Target, a FeoA domain-containing protein from Bowdeniella nasicola: MTLAQLIAAAPRRGLHRRLPAGSLRITDIDVVPAARLRVREMGLRVGQVIRIAQRGAFGGLVLAIGTSRVAIDRATAQHISVEEIQP

Starting binder, a 119-residue nanobody (VHH): QVQLVESGGGLVQPGGSLRLSCAASGSTSSVQVYGWYRQAPGEQRESVASMFLLFGTSYADSVKGRFTISRDNAKNTVALQMNSLKPEDTAVYYCHAGAGGRGSFNDYWGQGTQVTVSS

The predicted pose of the binder on its target:
Amino acid sequence: MTLAQLIAAAPRRGLHRRLPAGSLRITDIDVVPAARLRVREMGLRVGQVIRIAQRGAFGGLVLAIGTSRVAIDRATAQHISVEEIQP
Amino acid sequence: QVQLVESGGGLVQPGGSLRLSCAASGSTSSVQVYGWYRQAPGEQRESVASMFLLFGTSYADSVKGRFTISRDNAKNTVALQMNSLKPEDTAVYYCHAGAGGRGSFNDYWGQGTQVTVSS
């Protein structure tokens, strides 16, 4: 499930979907080769644990990676796959 | 801390053009996204354009092909070129910056600049 799909599947609150609250593990990153180094330098790699901290404009997201906060656009969120981490 | 000051608003005829500018100062190295929003009287503020500095730009459908967000990194300015203006583009336009840091992501706003498109 991509980050974009996870956000689209989240329970609604009125007209807006709620953000998932739990930790996620990145399982795949399917970005174009030109973007791979940039994405990795931001701390986005397979196996990394993240959380979704807030929504951005036009389907963008702010991700929490440890103490860091990283803003990604919608297109990038469509190409990062995650799984929920079970308690 | 990031401070944003907009300029370039004014009165223009339909079909005309305006260029808005936003001067960013302070801790601008932490900024990851710049944007332009607008608010017409009695309406909610809406996103017009966004520039994710490491990724790409996005536009509201109502402005695609007419508006262009751009950045002059050397001067820490963000611009919105507005062409083929319509009366429905009349609003206060706000510059926005999203800045990431340790433990937080903060949104910063300018005070706004009025754009009026009137025949």
């Amino acid at each position: 499930m991509t980050l974009a799909q996870l956000i689209a599947a989240a329970p609604r609150r009125g007209l807006h979907r709620r953000l998932p609250a739990g930790s996620l593990r990145i399982t795949d990153i399917d970005v174009v080769p030109a973007a791979r180094l940039r994405v990795r330098e931001m701390g986005l790699r397979v196996g990394q644990v993240i959380r979704i901290a807030q929504r951005g404009a036009f389907g963008g997201l702010v991700l929490a990676i440890g103490t860091s906060r990283v803003a990604i656009d919608r297109a990038t969120a469509q190409h990062i796959s995650v799984e929920e981490i079970q308690p | 801390q990031v401070q944003l000051v907009e300029s370039g608003g004014g009165l223009v005829q339909p079909g005309g053009s305006l260029r808005l500018s936003c001067a960013a100062s302070g801790s601008t190295s932490s900024v990851q996204v710049y944007g332009w929003y607008r608010q017409a009287p009695g309406e909610q503020r809406e996103s017009v354009a966004s520039m994710f500095l490491l990724f790409g730009t996005s536009y509201a459908d109502s402005v695609k092909g007419r508006f262009t967000i751009s950045r002059d990194n050397a001067k820490n300015t963000v611009a919105l070129q507005m062409n083929s203006l319509k009366p429905e583009d009349t609003a206060v336009y706000y510059c926005h910056a999203g800045a990431g840091g340790r433990g937080s992501f903060n949104d910063y706003w300018g005070q706004g600049t009025q754009v009026t498109v009137s025949s």

Residues were numbered sequentially along each chain, not by an antibody scheme. The site on the target comprised helical residues (Arg38, Val39, Met42 and Arg74 to Thr76), strand residues (including Gln54, Ala57, Gly60, Val62 and Arg69 to Ile72) and the loop residues Phe58, Thr67 and Asp73. The starting nanobody met it chiefly through CDR2, with CDR1 and CDR3 lying against the strands. All structures and binding effects were computed rather than measured. The starting binder served as the first running best.

## Design 1

In the G56F variant, predicted recognition of the target was poorer than in the running best. The backbone of Gly56, in the binder's CDR2, had hydrogen-bonded to target Asp73. Phenylalanine rested against Asp73 without that bond, probably a poor exchange beside a charged carboxylate. Glycine was retained.

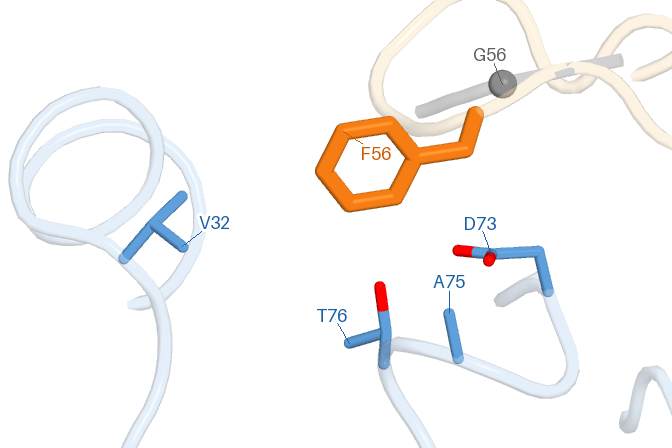
G56F beside target Val32, Asp73, Ala75 and Thr76, with the old side chain gray, the new one orange and target residues blue. Only one of the repeated predictions is pictured each time, with dashes for its possible hydrogen bonds; the description keeps to bonds found in a majority of the models.

## Design 2

L54F in the binder, when compared with the running best, produced tighter predicted binding. Like leucine, the new CDR2 phenylalanine lay against target Arg38 and Met42 and bonded to Arg38 through its backbone. Elsewhere, binder Phe55 reached target Ala71, and the backbone of binder Gly103 gained a hydrogen bond to target Arg69. With the local partners unchanged, the benefit may have come from a subtly different seating. L54F was carried forward.

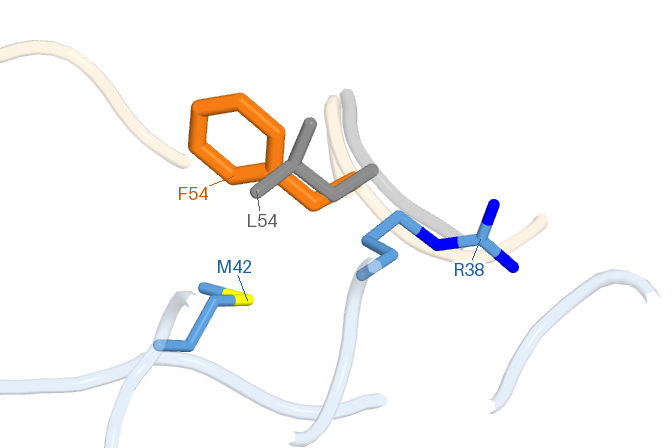
L54F with target Arg38 and Met42.

## Design 3

With F54M, the binder was predicted to grip the target about as well as the running best did. Methionine preserved the backbone bond to target Arg38 and the packing against Arg38 and Met42, although binder Phe55 left target Ala71. An aromatic ring thus appeared dispensable here, but the running best kept Phe54.

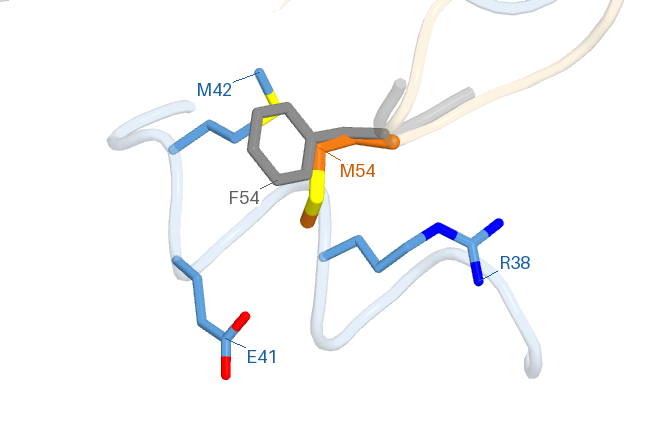
F54M with target Arg38, Glu41 and Met42.

## Design 4

In the F55A variant, modelled recognition was far poorer than in the running best. Phe55 of CDR2 had spanned target Met42, Ala71, Ile72, Asp73 and Thr76, whereas alanine reached only Asp73. Binder Phe54 also lost target Met42, and the backbone bond to target Arg69 passed from binder Gly103 to Gly101. Removing the ring probably left a largely nonpolar hollow unfilled. The edit was discarded.

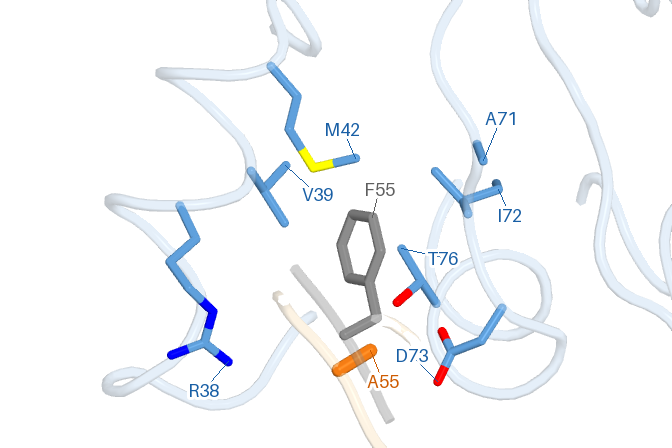
F55A amid target Arg38, Val39, Met42, Ala71, Ile72, Asp73 and Thr76.

## Design 5

F105M, when compared with the running best, produced much looser predicted binding. Phe105 of CDR3 had covered target Gln54, Val62, Arg69 and Ala71; methionine retained only Val62 and Arg69. Hydrogen bonds from binder Gly103 to target Arg69 and from binder Asp107 to target Gln54 also disappeared. This strand surface seemed to need a broad, flat ring rather than a flexible hydrophobic chain, and Phe105 stayed.

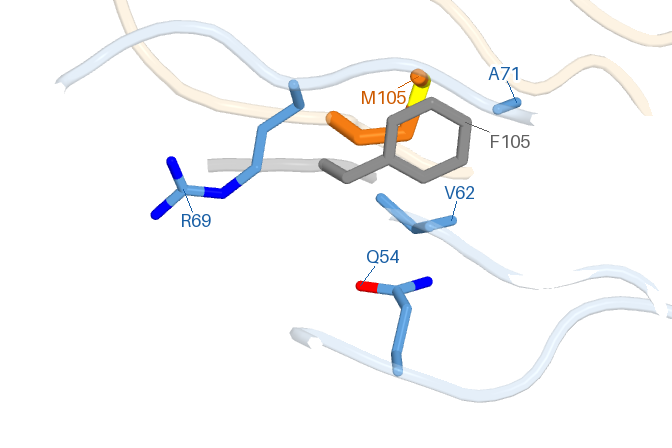
F105M with target Gln54, Val62, Arg69 and Ala71.

## Design 6

With S58Y, the binder was expected to grip the target better than the running best. Ser58 of CDR2 had touched only target Phe58. Tyrosine kept that contact, extended along Asp73 and Arg74, and hydrogen-bonded to Asp73 and the backbone of Ala75. A ring tipped with a hydroxyl suited this mixed aromatic and polar patch. The gains apparently outweighed lost packing of binder Phe52 and Phe55 on target Ala71, and of binder Phe54 on target Met42. S58Y joined L54F in the running best.

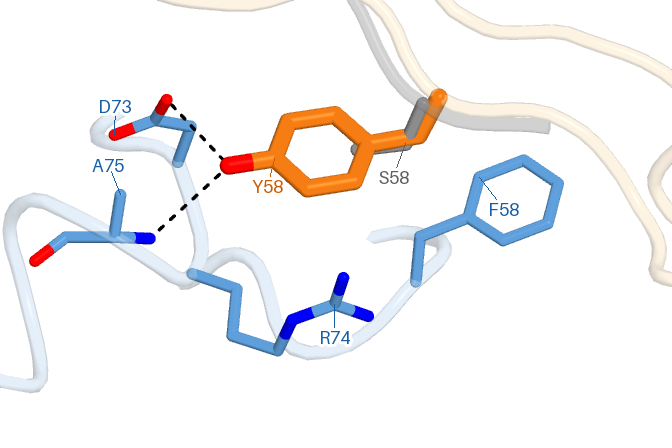
S58Y with target Phe58, Asp73, Arg74 and Ala75.

## Design 7

In the G56Y variant, predicted recognition was far poorer than in the running best. The complex could not be modelled reliably, so no new contacts could be assigned. Together with G56F, this suggested that a bulky ring did not fit where the binder's backbone approached target Asp73. Gly56 again remained.

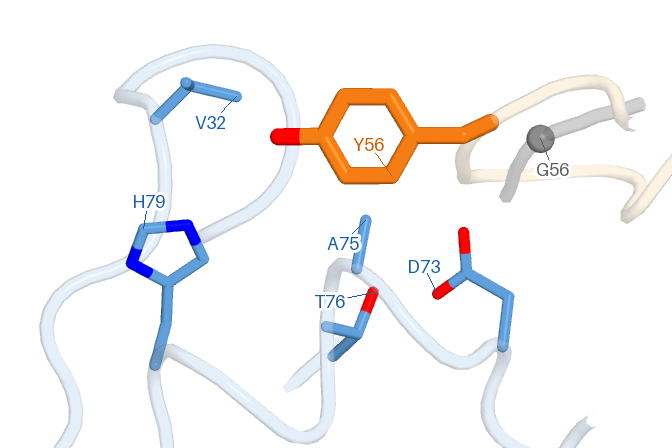
G56Y near target Val32, Asp73, Ala75, Thr76 and His79.

## Design 8

G103S, when compared with the running best, produced roughly equivalent predicted binding. This CDR3 position kept its backbone-to-backbone hydrogen bond with target Thr67 and regained a backbone bond to target Arg69. Neither involved the serine hydroxyl, which may explain why the side chain mattered little. The edit was not adopted.

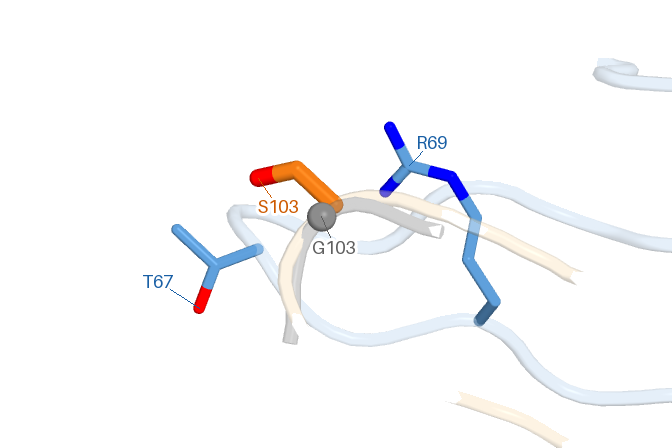
G103S with target Thr67 and Arg69.

## Design 9

With F54I/G103D, the binder's computed grip on the target was about the same as that of the running best. Binder Ile54 maintained both the packing and the backbone bond with target Arg38, and restored contact with Met42. Binder Asp103 kept the backbone pairing with target Thr67, leaned against that residue and bonded to Arg69 through its backbone, but formed no salt bridge. The pair was tolerated, although opposing effects could not be excluded. Neither edit was kept.

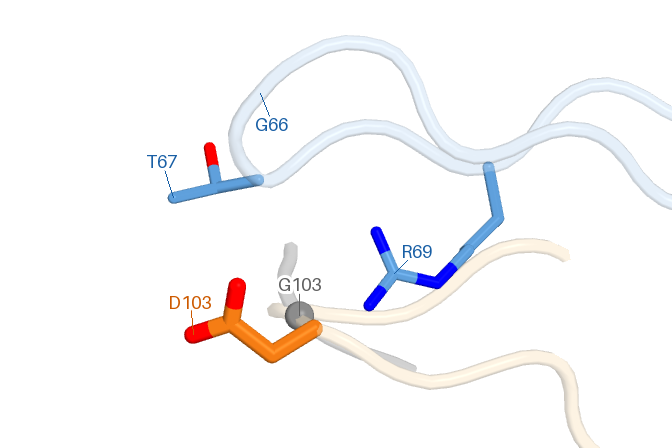
G103D with target Gly66, Thr67 and Arg69.

## Design 10

In the S50L variant, predicted recognition was much poorer than in the running best. Ser50 of CDR2 had sat against target Phe58, and with leucine no dependable binding arrangement emerged. Although leucine ordinarily packs well with phenylalanine, it may have occupied the space that the target's ring required. Serine was retained.

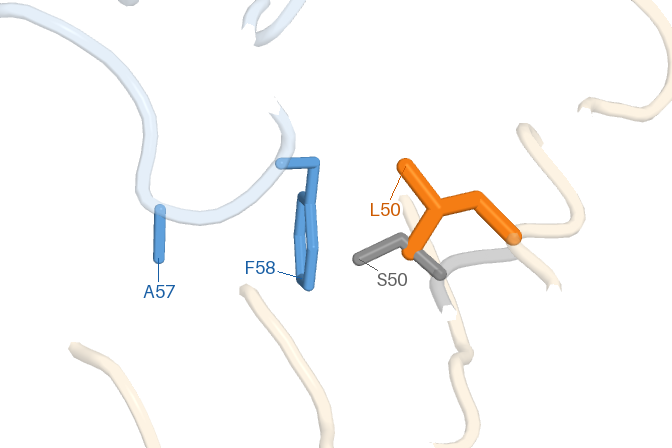
S50L beside target Ala57 and Phe58.

## Design 11

Y59K, when compared with the running best, produced far looser predicted binding. Tyr59 of CDR2 had only grazed target Phe58, and lysine made no persistent contact. The interface nevertheless shifted: binder Val33 met target Phe58, and binder Tyr37 touched target Ala57 and bonded to its backbone. Meanwhile, binder Gln32, Phe52 and Phe55 lost their packing on target Val70, Gly60 and Asp73, respectively. Tyr59 may have supported the binder's own conformation, and it was left in place.

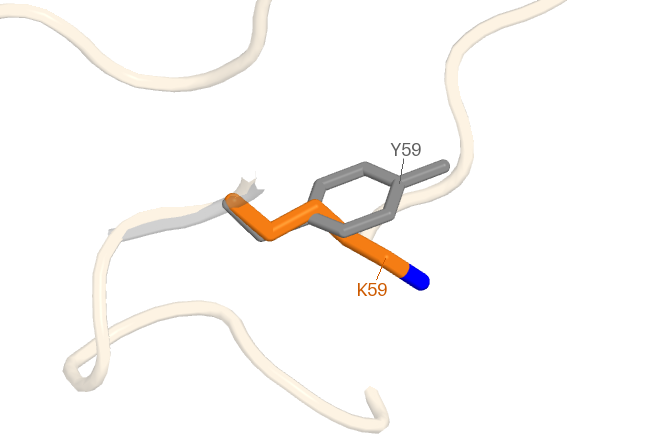
Y59K, with the old binder superimposed on the new pose and no target residue near enough to be drawn.

## Design 12

With S50R, the binder was predicted to grip the target far worse than the running best. Arginine still touched target Phe58 and added a hydrogen bond to its backbone, while binder Phe54 regained target Met42. However, binder Phe52 left target Gly60, binder Tyr58 left target Arg74, and Phe54 lost its backbone bond to target Arg38. As with leucine, the likely problem was bulk, which here seemed to displace the rest of CDR2. The edit was rejected.

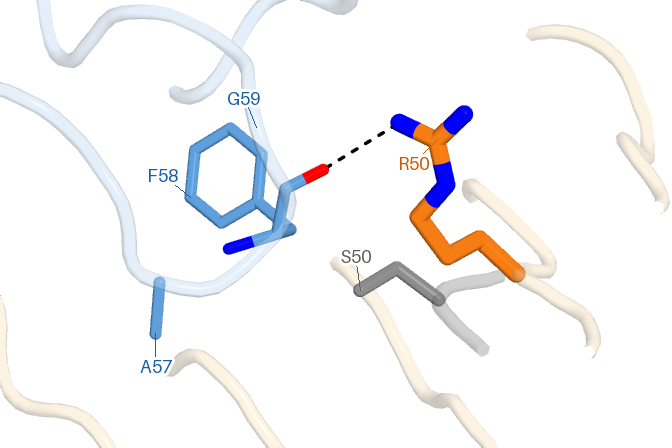
S50R beside target Ala57, Phe58 and Gly59.

## Design 13

In the F55Y variant, modelled recognition was far poorer than in the running best. Tyrosine still lay against target Met42, Ile72 and Asp73 and added hydrogen bonds to the backbones of Ala71 and Asp73. It lost Thr76, however, and binder Phe52 lost target Gly60. The new bonds may not have repaid the cost of burying a hydroxyl in a snug, largely nonpolar hollow. Phe55 was retained.

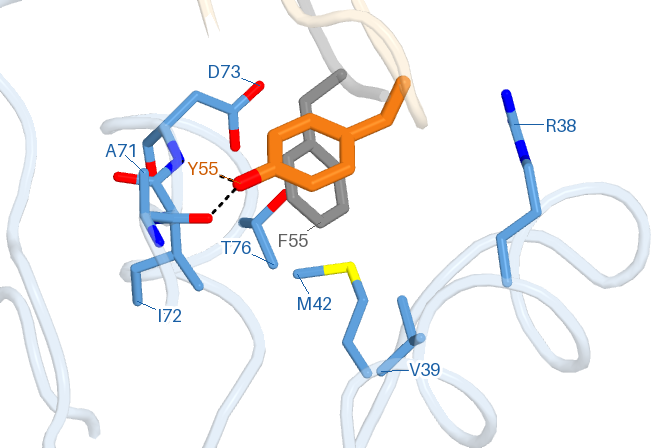
F55Y amid target Arg38, Val39, Met42, Ala71, Ile72, Asp73 and Thr76.

## Design 14

F52Y/G100A, when compared with the running best, produced tighter predicted binding. Tyr52 of CDR2 kept the phenylalanine's contacts with target Gly60, Ile72 and Asp73, added Ala71 and hydrogen-bonded to the backbone of Ala57. Ala100 of CDR3, like the glycine before it, only brushed target Arg69. Binder Phe54 regained target Met42 and binder Gly103 regained its bond to Arg69, while binder Gln32 lost target Val70. The new hydroxyl bond was a plausible contributor, but neither edit was tested alone. Both entered the running best.

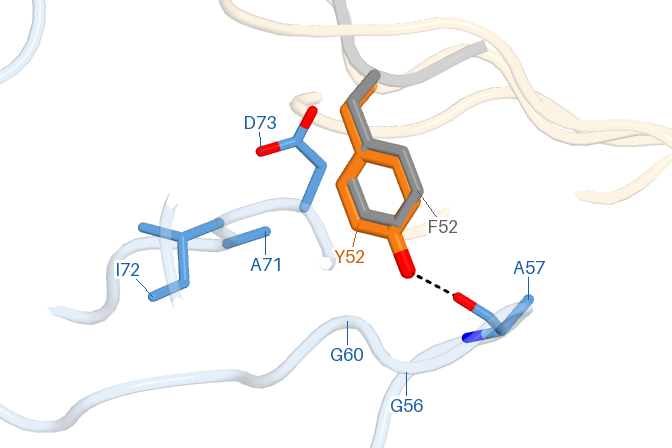
F52Y with target Gly56, Ala57, Gly60, Ala71, Ile72 and Asp73.

## Design 15

With G103S/F105Y, the binder was expected to grip the target about as well as the running best. Binder Ser103 preserved the backbone bonds to target Thr67 and Arg69, and Tyr105 covered target Gln54, Val62, Arg69 and Ala71 as phenylalanine had. Binder Asp107 gained a hydrogen bond to target Gln54. Since G103S alone had earlier been neutral, position 105 appeared to accept either ring. The running best was unchanged.

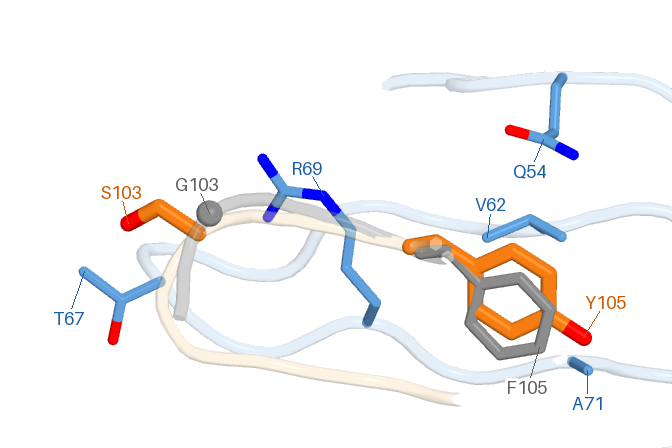
F105Y and G103S with target Gln54, Val62, Thr67, Arg69 and Ala71.

## Design 16

In the Y58D/G103P variant, predicted recognition was poorer than in the running best. Binder Asp58 kept only target Phe58, gave up the tyrosine's hydrogen bonds and placed a negative charge near target Asp73. Binder Pro103, lacking an amide hydrogen, lost the backbone pairing with target Thr67, although it touched that residue and still bonded to Arg69. Binder Gln32, Tyr52 and Phe55 also lost packing on target Ala71, Gly60 and Val39, respectively. Either edit could have been responsible, and both were dropped.

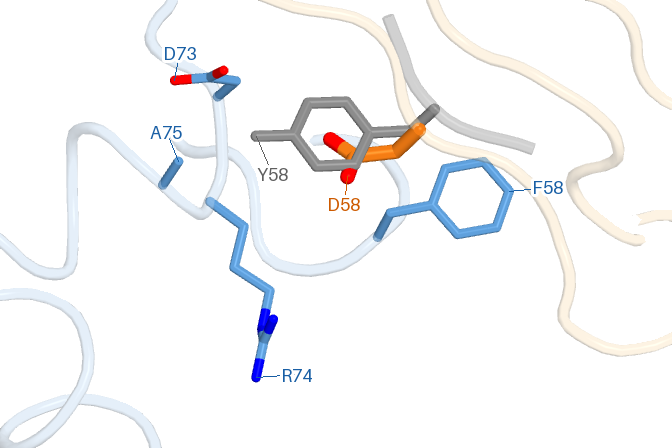
Y58D with target Phe58, Asp73, Arg74 and Ala75.

## Design 17

S104T, when compared with the running best, produced essentially equivalent predicted binding. Serine and threonine at this CDR3 position both had only marginal contact with target Arg69, so the added methyl group probably had little to engage. The edit was not carried forward.

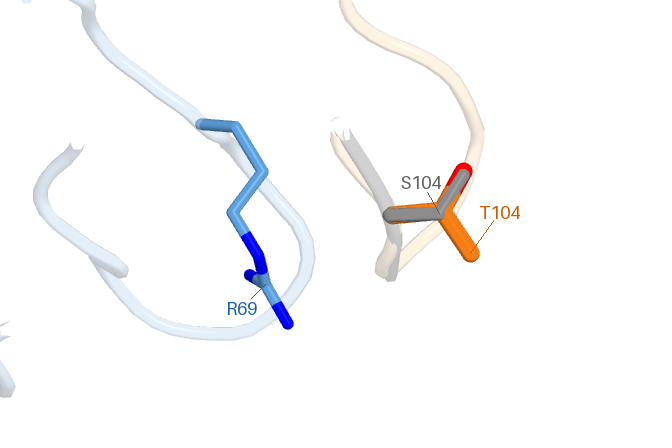
S104T near target Arg69.

## Overall result and preferences of the target

The best binder overall was design 14, which carried F52Y/L54F/S58Y/G100A. Its interface was modelled with confidence, and its predicted binding was far better than that of the starting nanobody.

Final sequence: QVQLVESGGGLVQPGGSLRLSCAASGSTSSVQVYGWYRQAPGEQRESVASMYLFFGTYYADSVKGRFTISRDNAKNTVALQMNSLKPEDTAVYYCHAGAAGRGSFNDYWGQGTQVTVSS

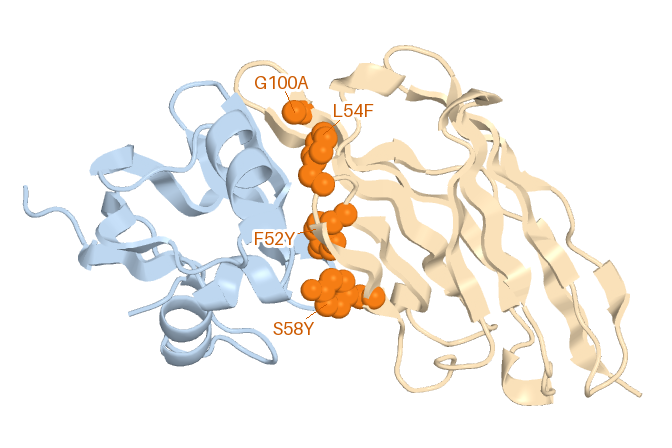
The whole final complex, with the target pale blue, the binder pale orange and side chains that differ from the start shown as orange spheres.

The predictions favored aromatic side chains at several binder positions, each with its own requirement. Position 55 needed phenylalanine in the hollow around target Met42 and Ile72, where both truncation and an added hydroxyl were costly. Position 105 needed a ring over target Val62 and Ala71, with tyrosine apparently equal to phenylalanine. Tyrosine was favored at 58, bonding to target Asp73 and Ala75, and, in combination with Ala100, at 52, bonding to target Ala57. At 54, against target Arg38 and Met42, phenylalanine surpassed leucine, but methionine did about as well, as did isoleucine in a paired edit.

Backbone hydrogen bonds complemented this packing. Binder Gln32, never edited, bonded to the backbone of target Arg69 and Ala71. Binder position 103 used its own backbone to engage target Thr67 and Arg69, and tolerated serine and probably aspartate. The predictions favored keeping binder Ser50 and Gly56 small and preserving Tyr59 despite its minimal contact. Less certainly, they argued against proline at 103 and an acidic residue at 58 facing target Asp73. Added hydrogen bonds did not ensure better predicted binding when the surrounding packing was disturbed.